Minibinder substitutions against a putative pre-16S rRNA nuclease

The target was a bacterial protein annotated as a putative pre-16S rRNA nuclease, and the sequence used may represent one domain of it.

Target sequence: MSKLLGIDYGQAKCGLALADSDVKTAVPLDVVSLNDLGFQPKADQPLAGRIKDLIESEEIEKIVVGLPLGLDGRETAQTKEVREFIKNLKLKTDIEIVAEDERLTTAQAKRSGHDDAVAAMYILQSYLDKLNKKHKDNQ

Starting minibinder, 68 residues: QNYLASLVFEKGYAMTFVFKNKNIVVKVYRIENGEAELIKEFIEKAKNDKEFYEAKEKYIEKFKEFVQ

Co-folded model of the target and the binder:
Amino acid sequence: MSKLLGIDYGQAKCGLALADSDVKTAVPLDVVSLNDLGFQPKADQPLAGRIKDLIESEEIEKIVVGLPLGLDGRETAQTKEVREFIKNLKLKTDIEIVAEDERLTTAQAKRSGHDDAVAAMYILQSYLDKLNKKHKDNQ
Amino acid sequence: QNYLASLVFEKGYAMTFVFKNKNIVVKVYRIENGEAELIKEFIEKAKNDKEFYEAKEKYIEKFKEFVQ
């Protein structure tokens, strides 16, 4: 069955999560340390290789990347790093890539707690919950 | 060298498999009300891709017998 991949991208570590398209519940998968991968500037980067392997082996149909905006919605240096990651990833795959706004989410709070795979799970779950959206509460 | 990771669902449970540092790390989650709760973790040595897939198949088969 096809799957969705959630990514909590960071300079030192990336969190990964998966969900099955039918079950629509995100599960933490892994934390990838970019320093342990022998980081190289963008081209042929070990993280991109891992994503390519996952796309093939798990039949990923969509990638959801957390977008760490400031609380006021302004872009920060981290926001720009994530946008560059997304841009480069789009050059390497035809899979749909979605930026998921992380403001005031559980994912943003969990990132400061150093559990990047769980943060990726919450990013992906936030996206999935929007797809299954019912009528908003009395707003 | 391939990155080896997988997600498998079995009747209200999810299992993740990750090849990391010459180990396969297996985690079992119960899915209830759209939430995943970690209930079990196993760590087993795996030297290569073949051993990873063999261990994955073994754990899936064993877990199918306990999942209702």
């Amino acid at each position: 069955m096809s799957k969705l991949l959630g990514i909590d991208y960071g300079q030192a570590k990336c969190g990964l999560a998966l969900a099955d398209s039918d079950v629509k519940t995100a599960v933490p998968l892994d934390v990838v340390s970019l320093n342990d991968l022998g980081f190289q500037p963008k081209a042929d980067q070990p993280l991109a290789g891992r994503i390519k392997d996952l796309i093939e082996s798990e039949e990923i149909e969509k990638i959801v990347v957390g977008l760490p905006l400031g609380l006021d919605g302004r872009e920060t240096a981290q926001t720009k790093e994530v946008r560059e990651f997304i841009k480069n990833l789009k050059l390497k795959t035809d899979i749909e890539i979605v930026a998921e706004d992380e403001r005031l989410t559980t994912a943003q709070a969990k990132r400061s707690g150093h559990d990047d795979a769980v943060a990726a799970m919450y990013i992906l779950q936030s996206y999935l919950d929007k797809l299954n959206k019912k009528h908003k509460d009395n707003q | 060298q391939n990155y080896l990771a997988s997600l498998v669902f079995e009747k209200g449970y999810a299992m993740t498999f990750v090849f990391k540092n010459k180990n396969i790390v297996v985690k079992v989650y119960r899915i209830e009300n759209g939430e995943a709760e970690l209930i079990k973790e196993f760590i087993e040595k795996a030297k290569n891709d073949k051993e990873f897939y063999e261990a994955k198949e073994k754990y899936i088969e064993k877990f199918k017998e306990f999942v209702q």

The site on the target spanned strand residues K3, L16, L18 to D20 and V27 to V32, loop residues V23, T25 and A26, and helical residues including R50, D53, L54, E58 and Q125. All structures and outcomes here were computed, and none was measured. A script chose substitutions in the binder, and each variant was built from and compared with the incumbent, the best design up to that point.

F9W/T16D/E35L was predicted to destabilize the complex greatly. In the binder, F9 on the first strand had rested against target D20 and V23, T16 on the second had touched target L29, and E35 on the fourth had only grazed target T25. The variant could not be placed reliably. A bulkier ring or a charge beside a leucine could have been responsible, but their effects were not separable.

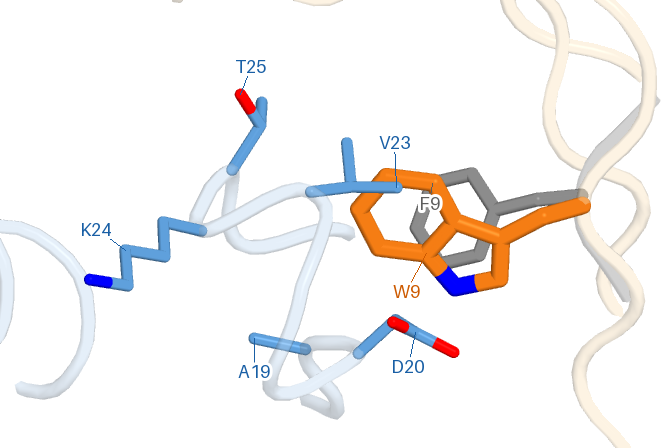
F9W laid onto the incumbent's pose near target D20, V23 and T25, with the old side chain gray, the new one orange and target residues blue. Only one of the repeated predictions is pictured each time, with dashes for its possible hydrogen bonds; the text follows the consensus of the predictions, so the two can differ.

L7E alone was also strongly destabilizing in the prediction. Binder L7, on the first strand, had formed backbone hydrogen bonds with target K3 and E58 while packing against target K3, L18, A19 and V27. With glutamate, no dependable pose emerged. A carboxylate is costly to bury, and this largely nonpolar patch probably offered too little in return.

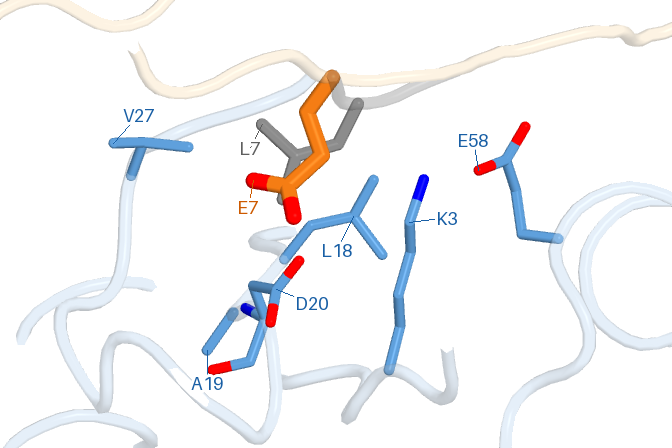
L7E among target K3, L18, A19, V27 and E58.

A large predicted loss of stability followed A5D, on the same strand. Aspartate kept the alanine's contact with target L29 and added a salt bridge to target R50, but binder Y3 lost its hydrogen bond to target D30 and its packing on target L54. The new ion pair apparently could not pay for placing a charge beside a leucine and disturbing the nearby tyrosine.

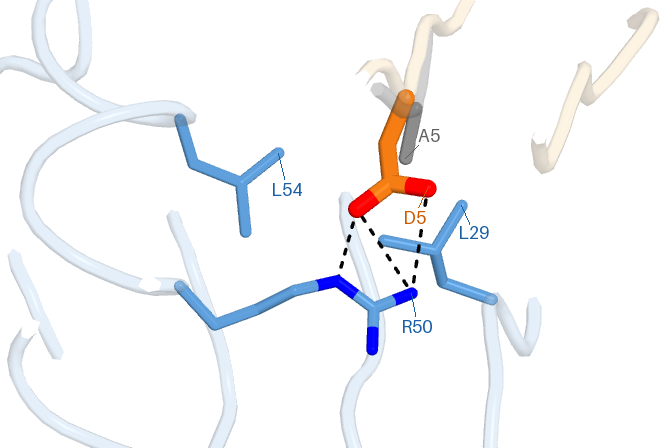
A5D beside target L29, R50 and L54.

Y3N/F9N/K20M was predicted to destabilize the complex severely. Binder Y3, in the N-terminal loop, had lain against target L16, R50, D53 and L54, hydrogen bonding to D30 and, through a backbone interaction, to D53. Binder K20, on the second strand, had made a salt bridge with target D30 and a hydrogen bond to the backbone of target V31. Methionine can supply neither, and the asparagines replaced two aromatic rings. The pose became uncertain, and no one substitution could be blamed.

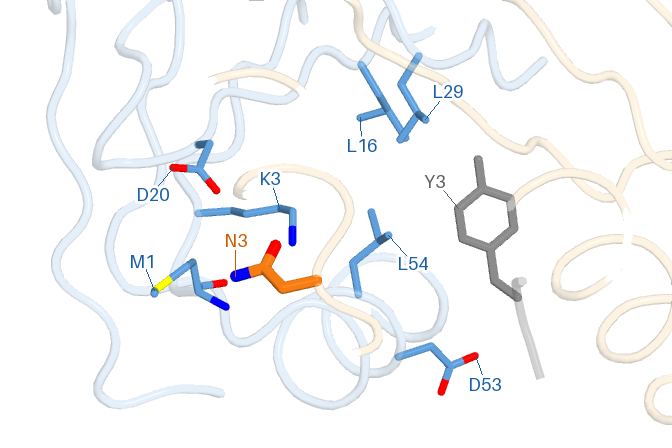
Y3N laid onto the incumbent's pose near target L16, L29, D53 and L54.

With I31N, on the binder's third strand, the modelled complex was far less stable. Asparagine still touched target T25, as isoleucine had, and also hydrogen bonded to it. Elsewhere, binder K20 gained packing against target D30, while binder Y3 lost its backbone hydrogen bond to target D53. The branched nonpolar side chain may have been worth more than the polar contact, though these changes hardly accounted for so large a drop.

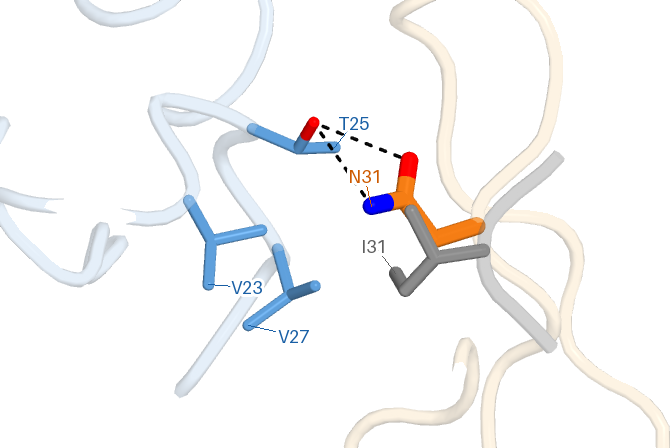
I31N with target V23, T25 and V27.

N2T/L7F/F17M was predicted to destabilize the complex. At binder position 7, phenylalanine kept target K3 and L18 and packed against target E58 and I60, but gave up target A19, V27 and the backbone hydrogen bond to K3. Neither T2 nor M17 of the binder held a lasting target contact. Binder Y3 shifted toward target D30 and V32, losing L54 and the D53 backbone bond, and binder F9 reached target A19. The ring may have fitted less well than leucine, but it was not tested alone.

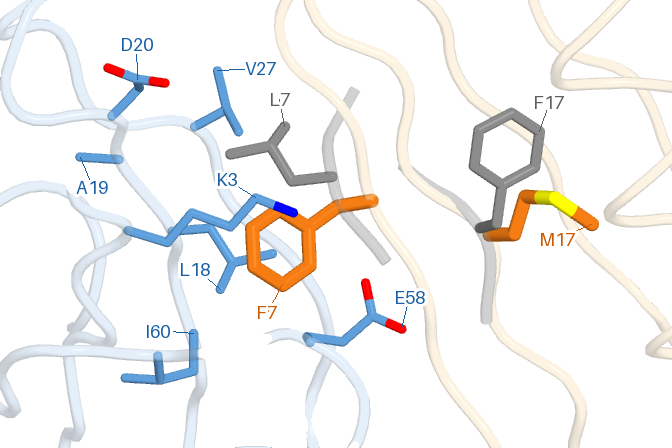
L7F and F17M, with target K3, L18, V27, E58 and I60.

For L7Y/A14L/G34N, the predicted destabilization was large. Binder A14, on the second strand, had only brushed target V27, and the loop residue G34 had done the same with target T25 and Q125. All three side chains grew, and no convincing pose was found. Crowding around target V27, which binder L7 already covered, was one possible cause.

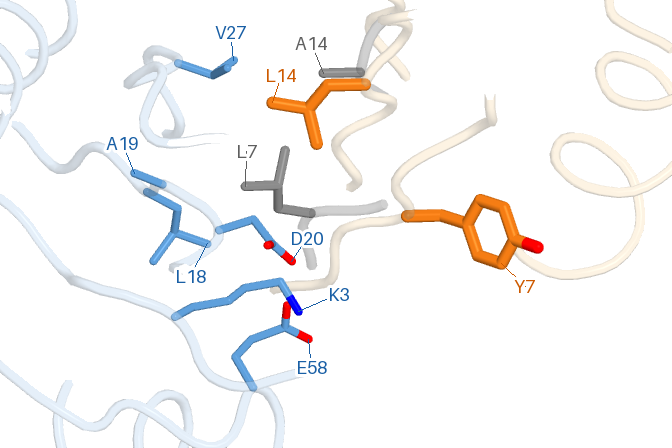
L7Y and A14L laid onto the incumbent's pose near target K3, L18, A19 and V27.

V18Y/Y29V/I31F likewise left the complex much less stable in the model. Binder V18, on the second strand, had packed against target L29 and D30, and binder Y29, on the third, had covered target V27 and P28. The variant removed one ring and put two others in place of compact branched residues. That may have spoiled the fit of the sheet, but the pose was too uncertain to show how.

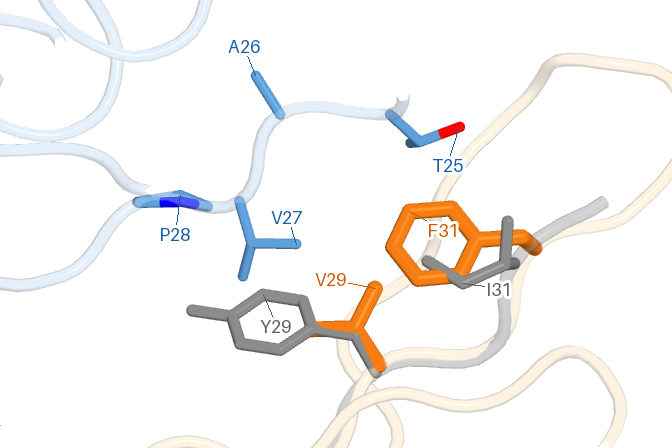
I31F and Y29V laid onto the incumbent's pose near target T25, A26, V27 and P28.

The single substitution Y3R was predicted to be destabilizing. Of the tyrosine's many contacts, arginine retained only packing against target R50. Although target D30 and D53 offered negative charges nearby, it formed no salt bridge. The position seemed to need a ring that could cover target L16 and L54 while still hydrogen bonding.

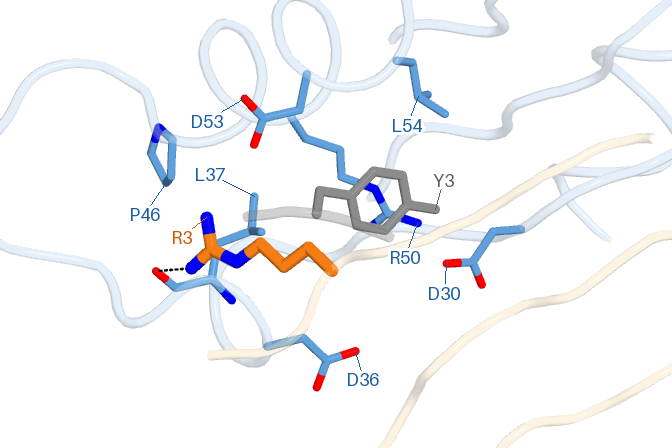
Y3R with target D30, R50, D53 and L54.

Predicted stability fell sharply with A5L/L7R/F9M, which left no trustworthy pose. All three substitutions lay on the target-facing side of the binder's first strand. Arginine brought a charge to the patch around target L18, where glutamate had also fared poorly, although extra bulk beside target L29 or the loss of the ring beside target V23 could have contributed.

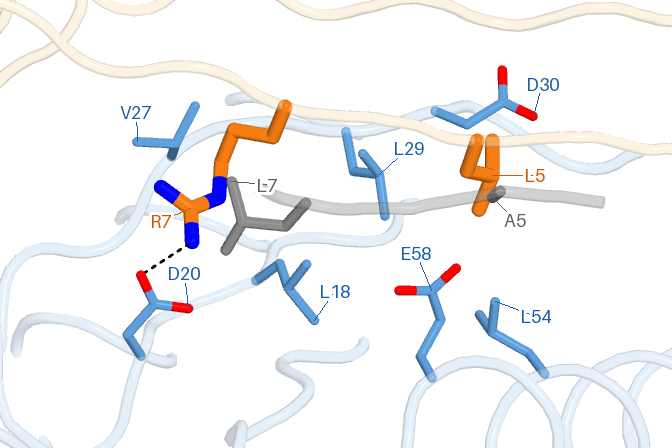
L7R and A5L with target L18, V27, L29 and L54.

Q1D/F9S/I31L was predicted to destabilize the complex heavily. Binder Q1 had made only glancing contact with target D53, and aspartate put a like charge there. Serine offered little nonpolar surface to target V23, and leucine changed the branching next to target T25. Without a reliable pose, these possibilities could not be told apart.

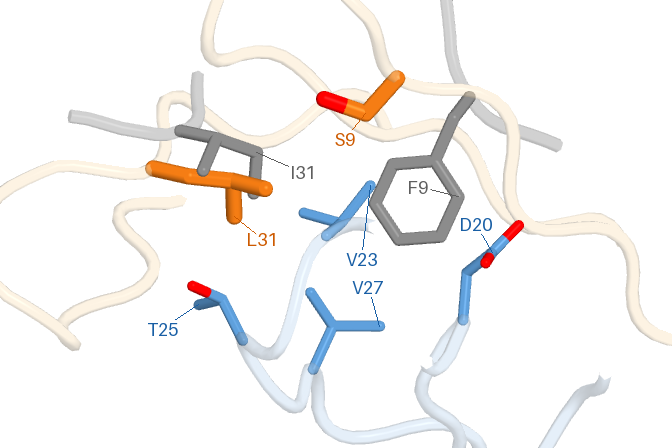
F9S and I31L with target D20, V23, T25 and V27.

On its own, Y29V caused a large predicted destabilization. Valine scarcely reached target V27 and lost target P28 altogether. Aromatic rings stack well on proline, and the short side chain probably left that surface uncovered. This substitution could by itself have accounted for the earlier outcome of V18Y/Y29V/I31F.

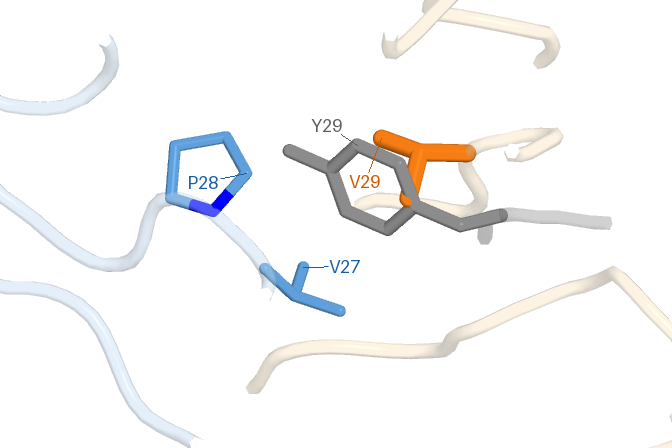
Y29V opposite target V27 and P28.

E35L, now tested singly, was also computed to destabilize the complex. Leucine, like glutamate, only skimmed target T25, so its nonpolar surface found no real partner. Binder Y3 lost its backbone hydrogen bond to target D53, but the local contacts did not explain the outcome.

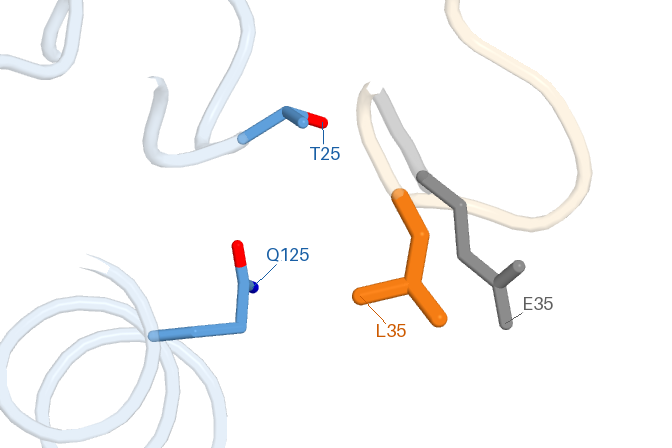
E35L near target T25 and Q125.

The complex was predicted to be greatly destabilized by Y3E. Glutamate packed against target R50 and formed a salt bridge with it, but lost the tyrosine's contacts with target L16, D30, D53 and L54. As with A5D, pairing with R50 did not compensate. Repulsion from the two target aspartates may explain why the drop exceeded that with arginine.

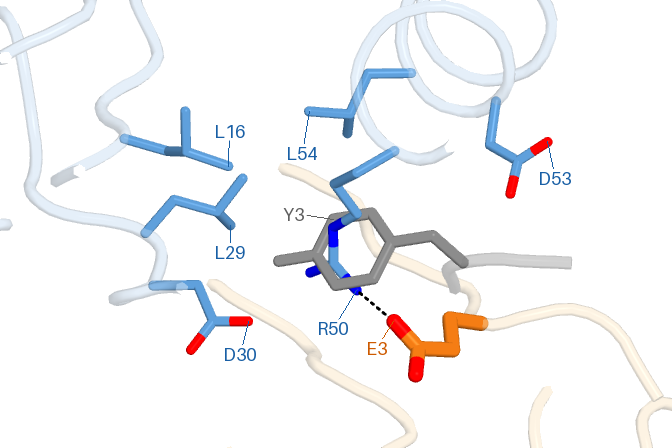
Y3E with target L16, D30, R50, D53 and L54.

G34N by itself was predicted to stabilize the complex. Where the loop glycine had hardly met target T25 and Q125, asparagine hydrogen bonded to T25. Asparagine tolerates many of the turn conformations that glycine adopts, so it plausibly added a polar contact at little cost. Unlike I31N, it sacrificed no nonpolar side chain. This variant became the incumbent.

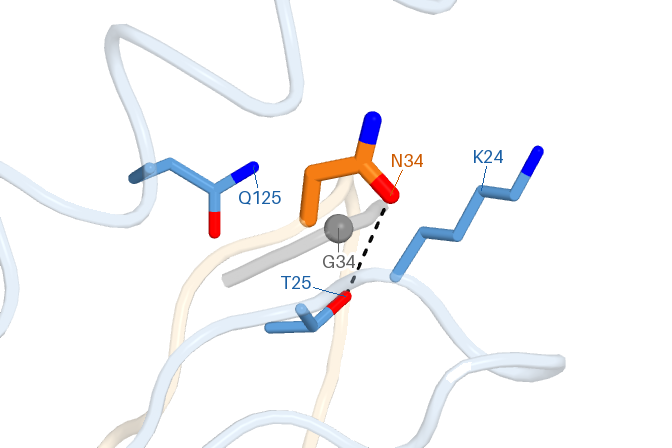
G34N with target K24, T25 and Q125.

Added to that design, F9V/E10Y/E37I further stabilized the predicted complex. Binder V9 kept the phenylalanine's contacts with target D20 and V23, while Y10 on the first strand and I37 on the fourth, like the glutamates they replaced, made no persistent target contact. Binder A36 now packed against target V27, and binder N34 lost its hydrogen bond to target T25. All three new residues favor β-strands and may have firmed up the sheet, but none could be credited individually. They were carried forward with G34N in the new incumbent.

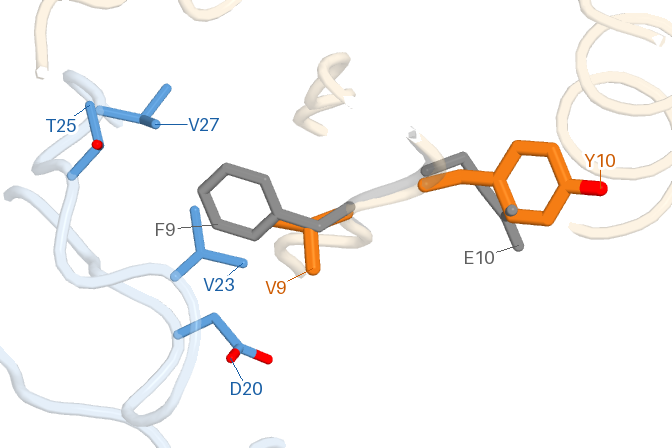
F9V and E10Y, with target D20, V23, T25 and V27.

Y29K was predicted to destabilize this complex substantially. Lysine still lay along target V27 and P28 and added a hydrogen bond to the P28 backbone. However, binder Y3 lost target L16, L54 and the backbone bond to D53. Together with Y29V, this suggested that the broad ring helped seat the whole binder in a way that neither a short nor a flexible side chain reproduced.

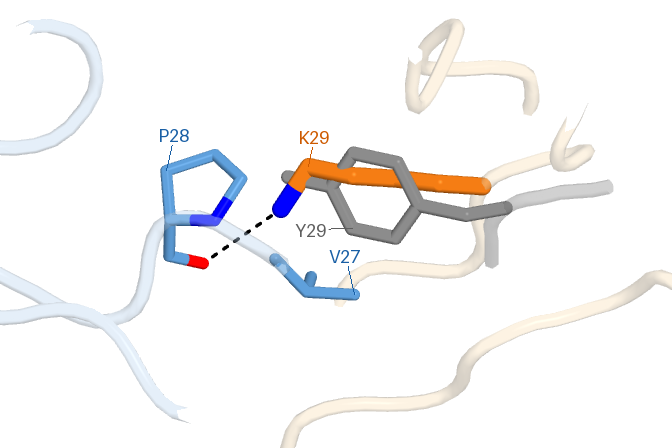
Y29K alongside target V27 and P28.

A5S/L7F/V9G brought a steep predicted decline in stability. Binder S5 kept target L29 and hydrogen bonded to target R50. Binder F7 exchanged target A19 for D20 and again lacked the backbone bond to target K3, while G9 held no steady contact. Binder Y3 moved from target L16 and D53 toward V32 and L37, and binder K20 reached target D36. The new contacts seemed to reflect a displaced binder, and glycine may also have loosened the strand.

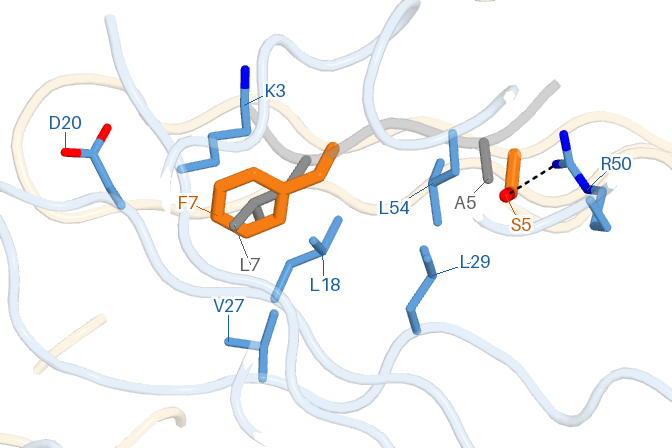
L7F and A5S with target K3, L18, D20, L29 and R50.

Y3E/V9I/Y29I was predicted to destabilize the complex by a wide margin, and its pose could not be established. Both binder tyrosines were removed, and Y3E alone had already been very costly in the starting design. The result therefore said little about isoleucine beside target V23.

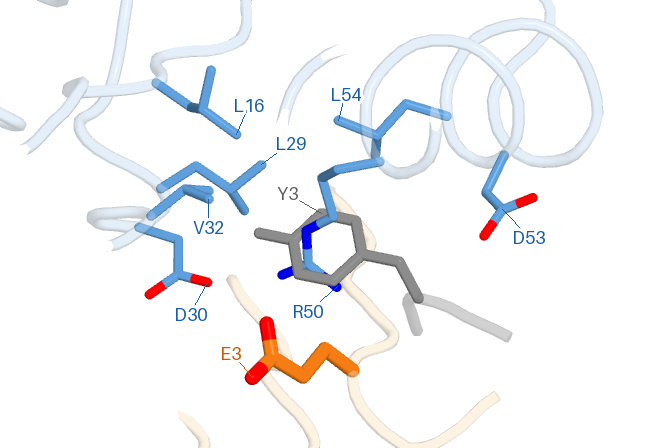
Y3E with target L16, D30, R50, D53 and L54.

The best design overall was F9V/E10Y/G34N/E37I. It was predicted to form a much more stable complex than the starting binder, and its interface was modelled with confidence.

Final sequence: QNYLASLVVYKGYAMTFVFKNKNIVVKVYRIENNEAILIKEFIEKAKNDKEFYEAKEKYIEKFKEFVQ

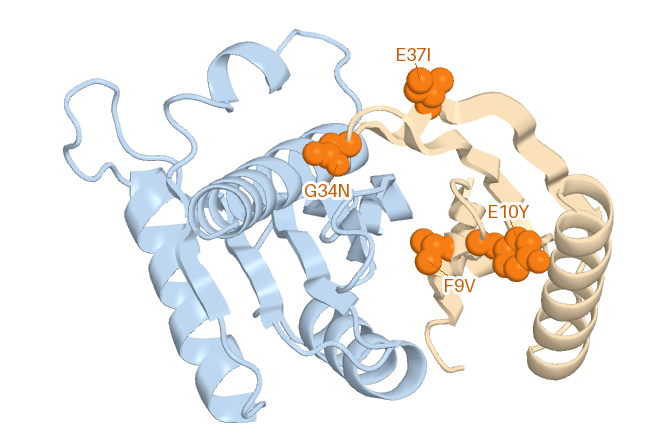
The final complex, with the target pale blue, the binder pale orange and side chains that differ from the start shown as orange spheres.

For this target, the predictions favored tyrosine at binder position 3, spanning target L16, R50, D53 and L54 and hydrogen bonding to D30, and another at binder position 29, covering target V27 and P28. They favored leucine at binder position 7 against target L18, A19 and V27, with backbone bonds to target K3 and E58, a small uncharged residue at position 5 against target L29, and isoleucine at position 31 against target T25. Binder S6 bonding to target E58, binder T16 and V18 on target L29, and binder K20 pairing with target D30 were retained but never tested singly. The gains came from asparagine in the loop at binder position 34 and from strand-favoring residues introduced together at 9, 10 and 37, where valine at 9 sufficed against target V23. The predictions argued against charges at binder positions 3, 5, 7 and 29, against leucine at 35, and against trading well-fitted nonpolar packing for a new salt bridge or hydrogen bond.